Biochemist: What is the target, and where is the site?

Structural biologist: It is a Planctomycetota protein with a NifU N-terminal domain, from a family involved in iron-sulfur cluster assembly. The site spans several helices, a strand and nearby loops.

Biochemist: The target sequence is MSILDEHFRNPSNAGVLEDADLRVEVENPVCGDLLRLFIARDEEGLVRDARFQVYGCPAAIGVGSLLTEVVSGKSREEVRELDREKIEAMIGGLPDDKEHAIVLAVDALKQVDGNW

The starting binder, a nanobody numbered sequentially, is QVQLVESGGGLVQPGGSLRLSCAASGFIFELYHMAWFRQAPGKEREGVSWLDHTGNRATYVDSVKDRFTISRHNANNTVYLQMNMLKPEDTAIYYCAAKTLRRKGPPEEAYEYWGQGTQVTVSS

A model of the two together, with the target as the first chain:
Amino acid sequence: MSILDEHFRNPSNAGVLEDADLRVEVENPVCGDLLRLFIARDEEGLVRDARFQVYGCPAAIGVGSLLTEVVSGKSREEVRELDREKIEAMIGGLPDDKEHAIVLAVDALKQVDGNW
Amino acid sequence: QVQLVESGGGLVQPGGSLRLSCAASGFIFELYHMAWFRQAPGKEREGVSWLDHTGNRATYVDSVKDRFTISRHNANNTVYLQMNMLKPEDTAIYYCAAKTLRRKGPPEEAYEYWGQGTQVTVSS
Repeated sequence: MSILDEHFRNPSNAGVLEDADLRVEVENPVCGDLLRLFIARDEEGLVRDARFQVYGCPAAIGVGSLLTEVVSGKSREEVRELDREKIEAMIGGLPDDKEHAIVLAVDALKQVDGNW
Repeated sequence: QVQLVESGGGLVQPGGSLRLSCAASGFIFELYHMAWFRQAPGKEREGVSWLDHTGNRATYVDSVKDRFTISRHNANNTVYLQMNMLKPEDTAIYYCAAKTLRRKGPPEEAYEYWGQGTQVTVSS
């Protein structure tokens, strides 16, 4: 079972984060998948907590779950460094039919950096 | 194949310093929390220091706080333990351990990969 399948079947951090100080929403215009990301930062500017909501396919749910675990504890610079290549490496490669999920994650991270 | 290989142990006088290293391979290092454990002769293995997958959040058992520093370098898949002001009671085999971000269980039992250990001996 791939790490993405594990995250899809047992997602971490699904839901709203009431005390989030960053909230972003991105949509894949091709398939209509929607990803919301909620982030709370600590006093030092590290990600203290992250939550997500997905309205879409299993792969998008899996990526949202993985992303919230990965960004926890990161600084703004470390979040900015999460590009498509790094996310794909963390998954160990990506089936062709799941590329849309990674695009959502990358877009969400770009919005997080842009609104930091 | 997963491997954790410790190095840097040895014999040192009280008050001295050692730097332990743990080289990791066979898994995606950035997806793992890292820790150091130790086992003194005749005692149960105990946690010493824990470091999250980012390297930004470190925790220490009270007996080593302010003397030991855990760090990691994700680009070369290595975790370190700088040990200063060493005491005879720090004498132990030190183990590097890795826990996936997904595992939540009890501290030691949640660690799925372990190194072979490196001996640290603090003696006059």

Structural biologist: Every structure and effect on binding here comes from computation, not experiment.

Biochemist: In the first round, would T to R at position 100 give me a better binder?

Structural biologist: No, a far worse one is predicted. The binder's T100, in CDR3, has no steady target contact, and with arginine no reliable complex emerges. The contacts don't say why.

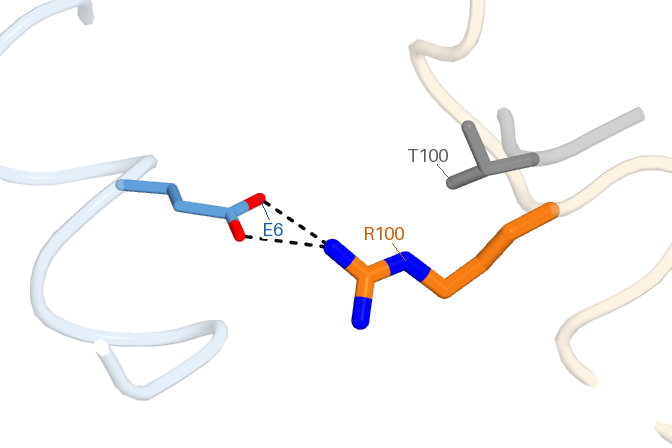
T to R at position 100 near target E6, with the old side chain gray, the new one orange and the target blue. These views use one predicted model apiece and draw its polar contacts as dashes; only those that persist from model to model count as bonds in the text.

Biochemist: How would you describe the impact of I to L at position 28?

Structural biologist: Negative, by the prediction. Both side chains rest against target M90 from CDR1, so isoleucine's branching may simply fit better.

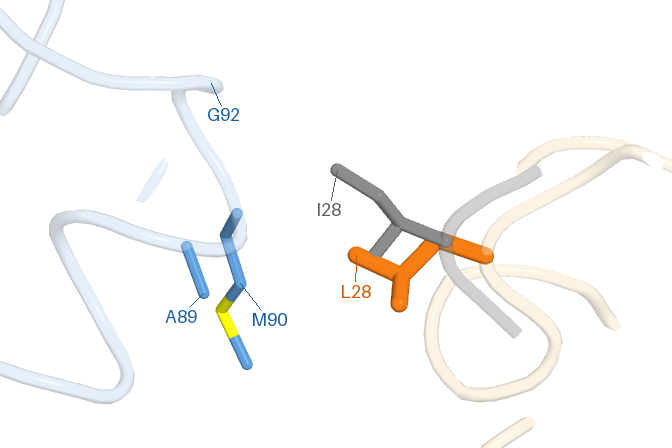
I to L at position 28, with target A89, M90 and G92.

Biochemist: Would N to L at position 56 bind weaker or stronger than the running best?

Structural biologist: Much weaker, the model suggests, with no dependable pose. In CDR2, N56 lies against target L46 and hydrogen bonds to E78 and the G73 backbone. Leucine's side chain cannot make such bonds.

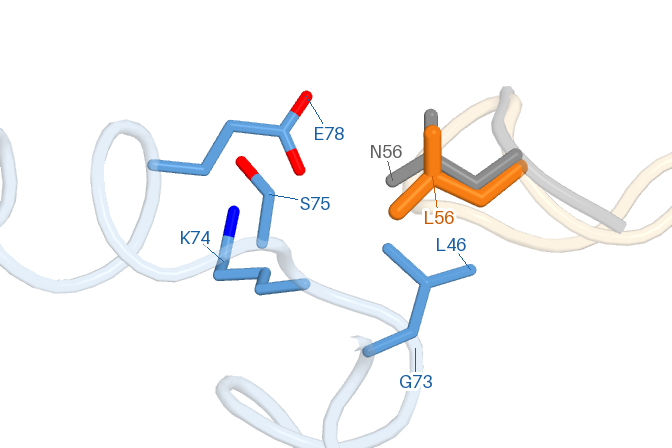
N to L at position 56, laid onto the earlier pose near target L46, G73 and E78.

Biochemist: Suppose someone swaps in P to D at position 107. An upgrade?

Structural biologist: Yes, a predicted upgrade, and it joins the running best. Neither residue touches the target steadily, so any benefit is presumably indirect, perhaps through CDR3's shape or charge.

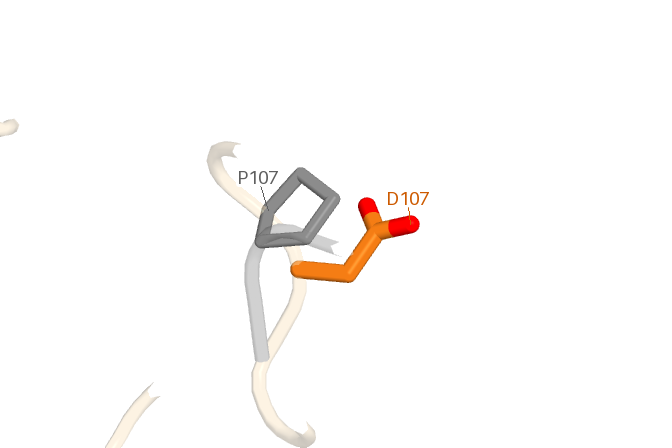
P to D at position 107, with no target residue close enough to draw.

Biochemist: Does T to I at position 54 hurt or help?

Structural biologist: It is predicted to hurt badly. In CDR2, T54 nestles against target G73 and K74 and hydrogen bonds to the G73 backbone. Isoleucine is bulkier and has no hydroxyl, which may be why no convincing pose remains.

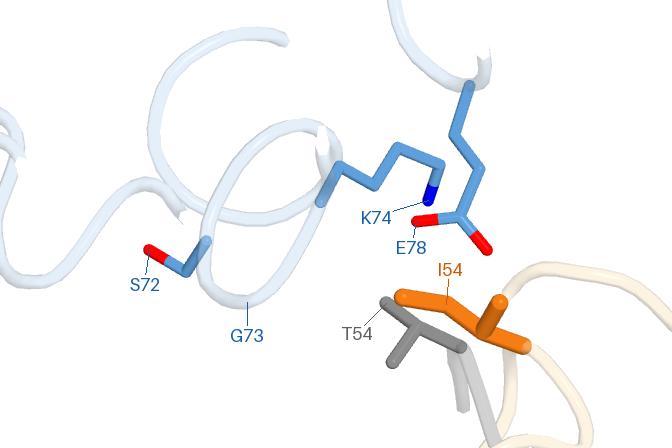
T to I at position 54, with target S72, G73, K74 and E78.

Biochemist: Is L to Y at position 31 an upgrade or a downgrade?

Structural biologist: A large computed downgrade. This CDR1 residue leaves target M90 for I3 and L66 and hydrogen bonds to H7, while the binder's I28 also loses M90. Despite gains elsewhere, uncovering that hydrophobic methionine seems costly.

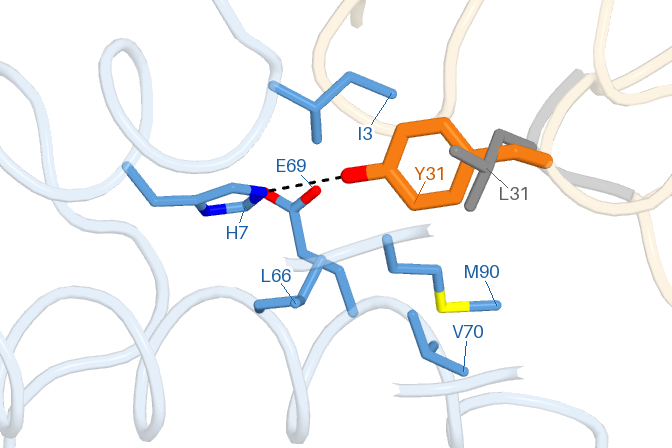
L to Y at position 31, with target I3, H7, L66 and M90.

Biochemist: Would ordering N to H at position 56 get me a better binder?

Structural biologist: No, a worse one is expected. Histidine keeps target L46 and E78 but loses the G73 backbone bond, and the binder's R57 slips off G73. A new salt bridge from binder E30 to target K86 apparently cannot compensate.

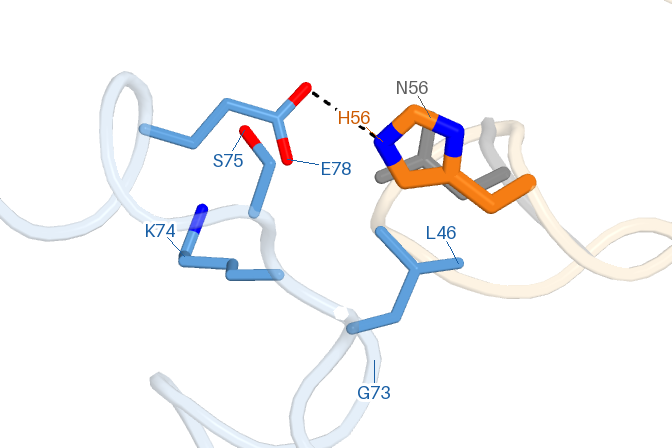
N to H at position 56, with target L46, G73 and E78.

Biochemist: What is the impact of E to L at position 30 with R to Y at position 102?

Structural biologist: Strongly negative in the model, which finds no trustworthy pose. In the running best, CDR1's E30 touches target M90. CDR3's R102 lies against H7, forms a salt bridge with E69, and hydrogen bonds to S12 and the E6 and N10 backbones. Losing that network is the likelier cause, but neither mutation is isolated.

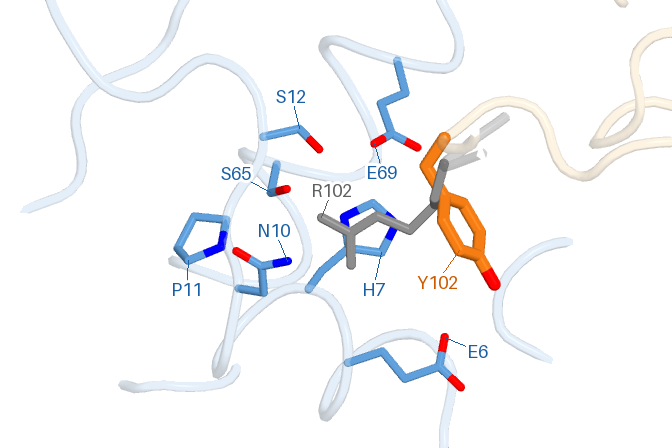
R to Y at position 102, laid onto the earlier pose near target H7, N10, S12 and E69.

Biochemist: Would G to D at position 105 bind weaker or stronger?

Structural biologist: Stronger, the prediction says, so the running best now carries it alongside D107. This CDR3 position has no steady target contact before or after, leaving the gain unexplained.

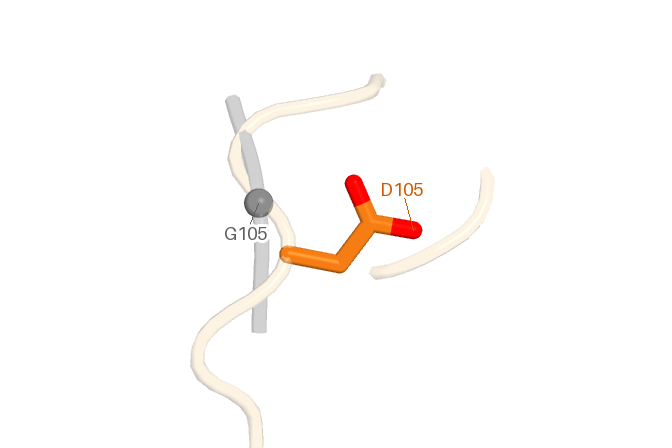
G to D at position 105, with no target residue in range.

Biochemist: Would swapping in E to I at position 112 be an upgrade?

Structural biologist: No, a steep predicted downgrade. Neither residue makes lasting contact with the target. The glutamate might help hold CDR3 in shape.

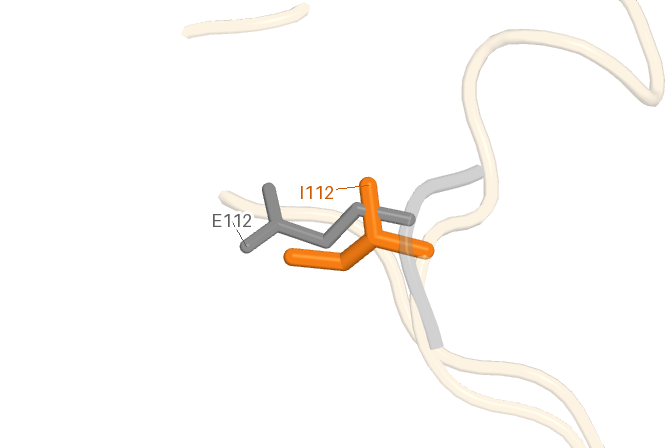
E to I at position 112, with no target residue nearby.

Biochemist: Does T to R at position 100 with E to I at position 112 hurt or help?

Structural biologist: It hurts greatly, as modelled. Neither position engages the target before or after. The mutation at 112 already fares poorly alone, and arginine doesn't rescue it.

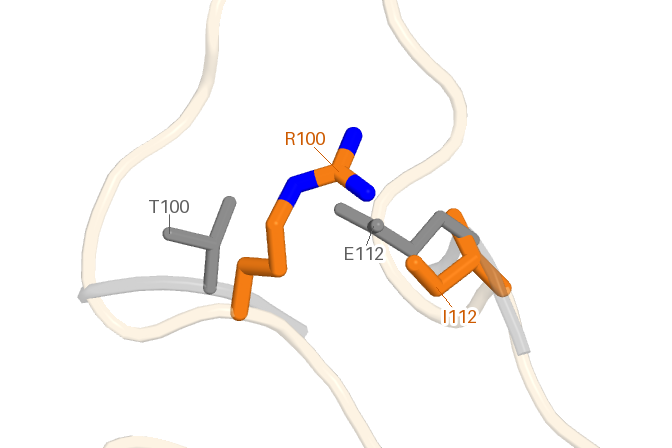
T to R at position 100 and E to I at position 112, with no target residue in range.

Biochemist: Is T to R at position 100 with P to D at position 106 an upgrade or a downgrade?

Structural biologist: A predicted upgrade, and both enter the running best. R100 now forms a salt bridge with target E6, and the binder's R102 trades packing against H7 for a hydrogen bond to it. Position 106, also in CDR3, has no steady contact either way. Given the earlier arginine rounds, D106 may help the loop present R100, but the credit belongs to the pair.

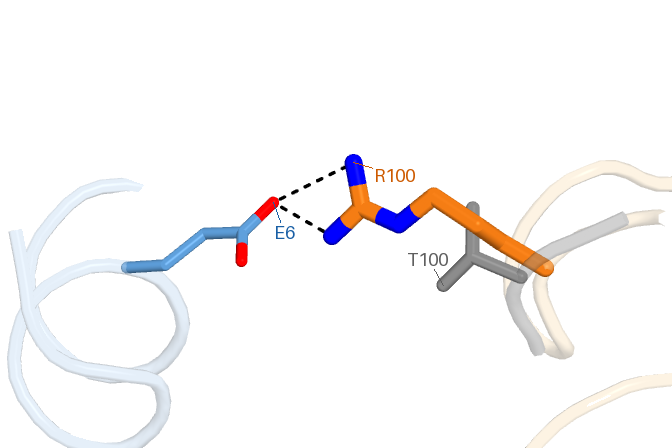
T to R at position 100, with target E6.

Biochemist: Would T to R at position 54 give me a better binder?

Structural biologist: No, a much worse one is predicted, with no credible pose. As with isoleucine, a larger side chain probably cannot take threonine's place against target G73 and K74.

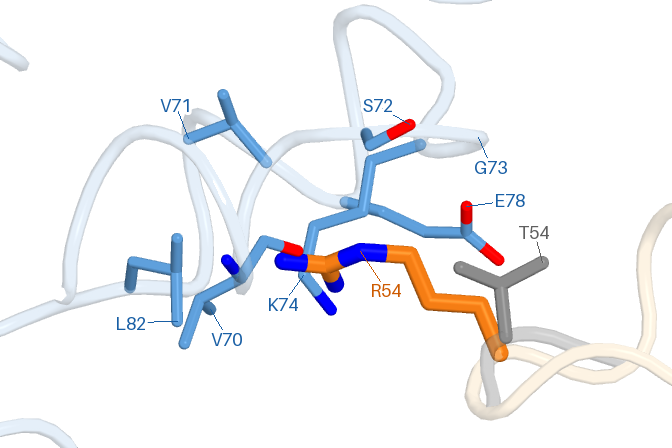
T to R at position 54, laid onto the earlier pose near target G73, K74 and E78.

Biochemist: How does D to I at position 52 affect binding?

Structural biologist: Very negatively, in the prediction. Either residue only grazes target G73 from CDR2, but the binder's L101 loses target V70. The aspartate may support the arrangement of the binding loops.

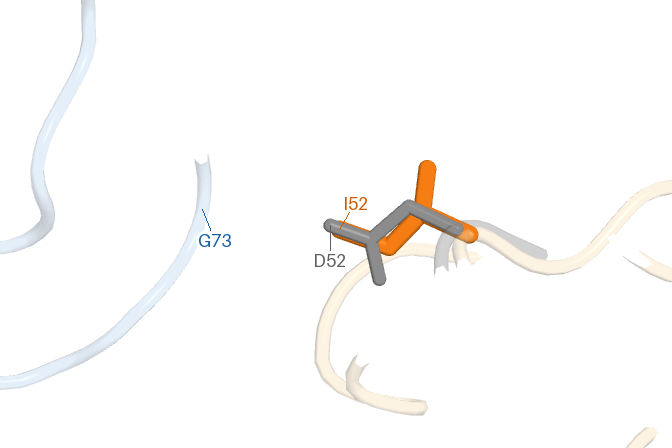
D to I at position 52, with target G73.

Biochemist: Weaker or stronger with I to V at position 28 and N to K at position 56?

Structural biologist: Weaker, the model indicates. Valine still touches target M90, and lysine keeps L46 and forms a salt bridge with E78. However, positions 56 and 54 both lose their G73 backbone bonds, and T54 leaves K74. Those losses may outweigh the charge pairing, though valine could share the blame.

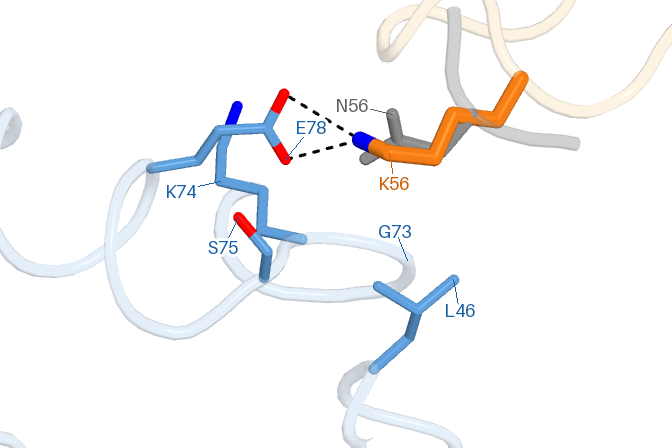
N to K at position 56, with target L46, G73, K74 and E78.

Biochemist: Suppose we swap in T to S at position 54 and L to P at position 101. An upgrade?

Structural biologist: No, a large predicted downgrade. Serine keeps the bond to target G73 but, lacking the methyl, loses the packing on G73 and K74. CDR3's L101 covers target E69 and V70, while proline reaches only E69. Either loss could matter, even though the binder's H53 and R100 gain contacts.

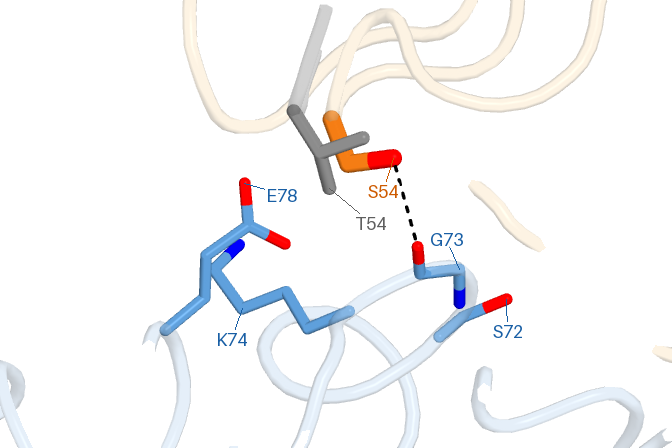
T to S at position 54, with target S72, G73, K74 and E78.

Biochemist: Does L to F at position 101 hurt or help?

Structural biologist: It is expected to hurt considerably. The ring still sits against target E69 and V70, but the binder's R102 loses its hydrogen bond to H7 and merely rests on it, while H53 gains one to the E69 backbone. Extra bulk may disturb the fit, though these shifts hardly explain so large a drop.

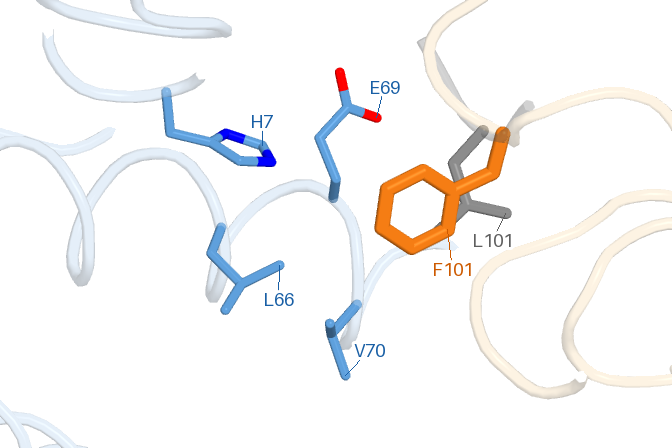
L to F at position 101, with target H7, L66, E69 and V70.

Biochemist: Is I to F at position 28 with L to K at position 101 an upgrade or a downgrade?

Structural biologist: A severe computed downgrade, with no reliable pose. Phenylalanine may crowd target M90, and lysine puts a charge where leucine covers hydrophobic V70. Their effects can't be separated.

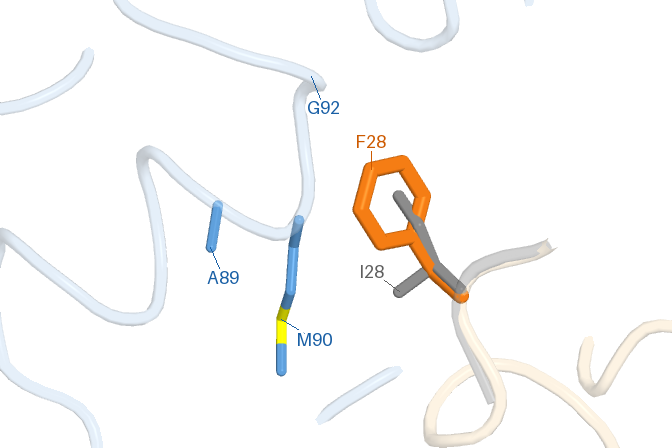
I to F at position 28, laid onto the earlier pose near target A89, M90 and G92.

Biochemist: Would ordering N to T at position 56 give me a better binder?

Structural biologist: No, a far worse one is predicted, again without a settled pose. Threonine is polar, but probably too short to span target G73 and E78 as asparagine does.

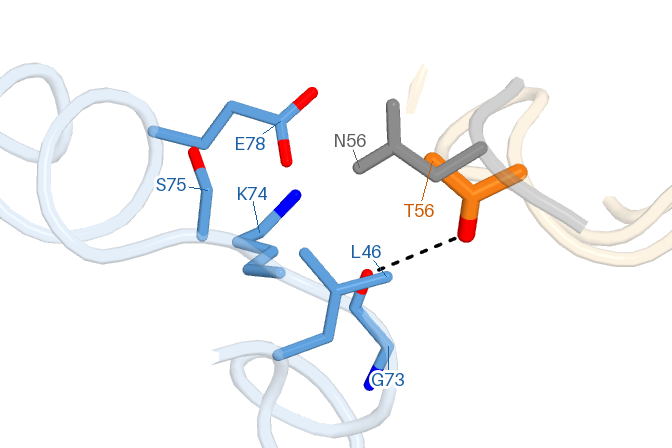
N to T at position 56, laid onto the earlier pose near target L46, G73 and E78.

Biochemist: Which design comes out best overall?

Structural biologist: The one with R100, D105, D106 and D107. It is predicted to bind far better than the start, with a confidently modelled interface. Its sequence is QVQLVESGGGLVQPGGSLRLSCAASGFIFELYHMAWFRQAPGKEREGVSWLDHTGNRATYVDSVKDRFTISRHNANNTVYLQMNMLKPEDTAIYYCAAKRLRRKDDDEEAYEYWGQGTQVTVSS

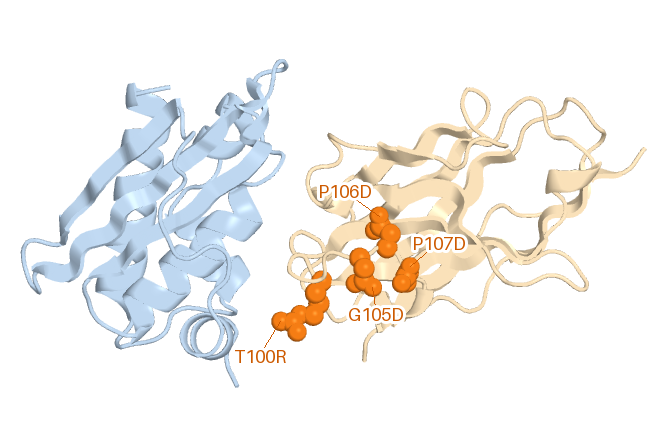
The final complex, target pale blue and binder pale orange, with the changed side chains as orange spheres.

Biochemist: So what does this target want from a binder?

Structural biologist: The predictions favor aliphatic side chains on its hydrophobic spots: the binder's I28 and L31 on target M90, and L101 on V70. Along the target's backbone from V70 to G73, they favor hydrogen bonds from the binder's H53, T54 and N56, with the small threonine fitting closely and the asparagine also reaching E78. Target E69 pairs with the binder's R102, and E6 with R100, though R100 pays off only in the design that also has aspartates at 105 to 107, none in steady contact with the target.

They disfavor aromatics at binder positions 31 and 101, larger residues at 54, replacements at 56 that give up the G73 bond, and isoleucine in place of D52 or E112, even though those two make little or no target contact.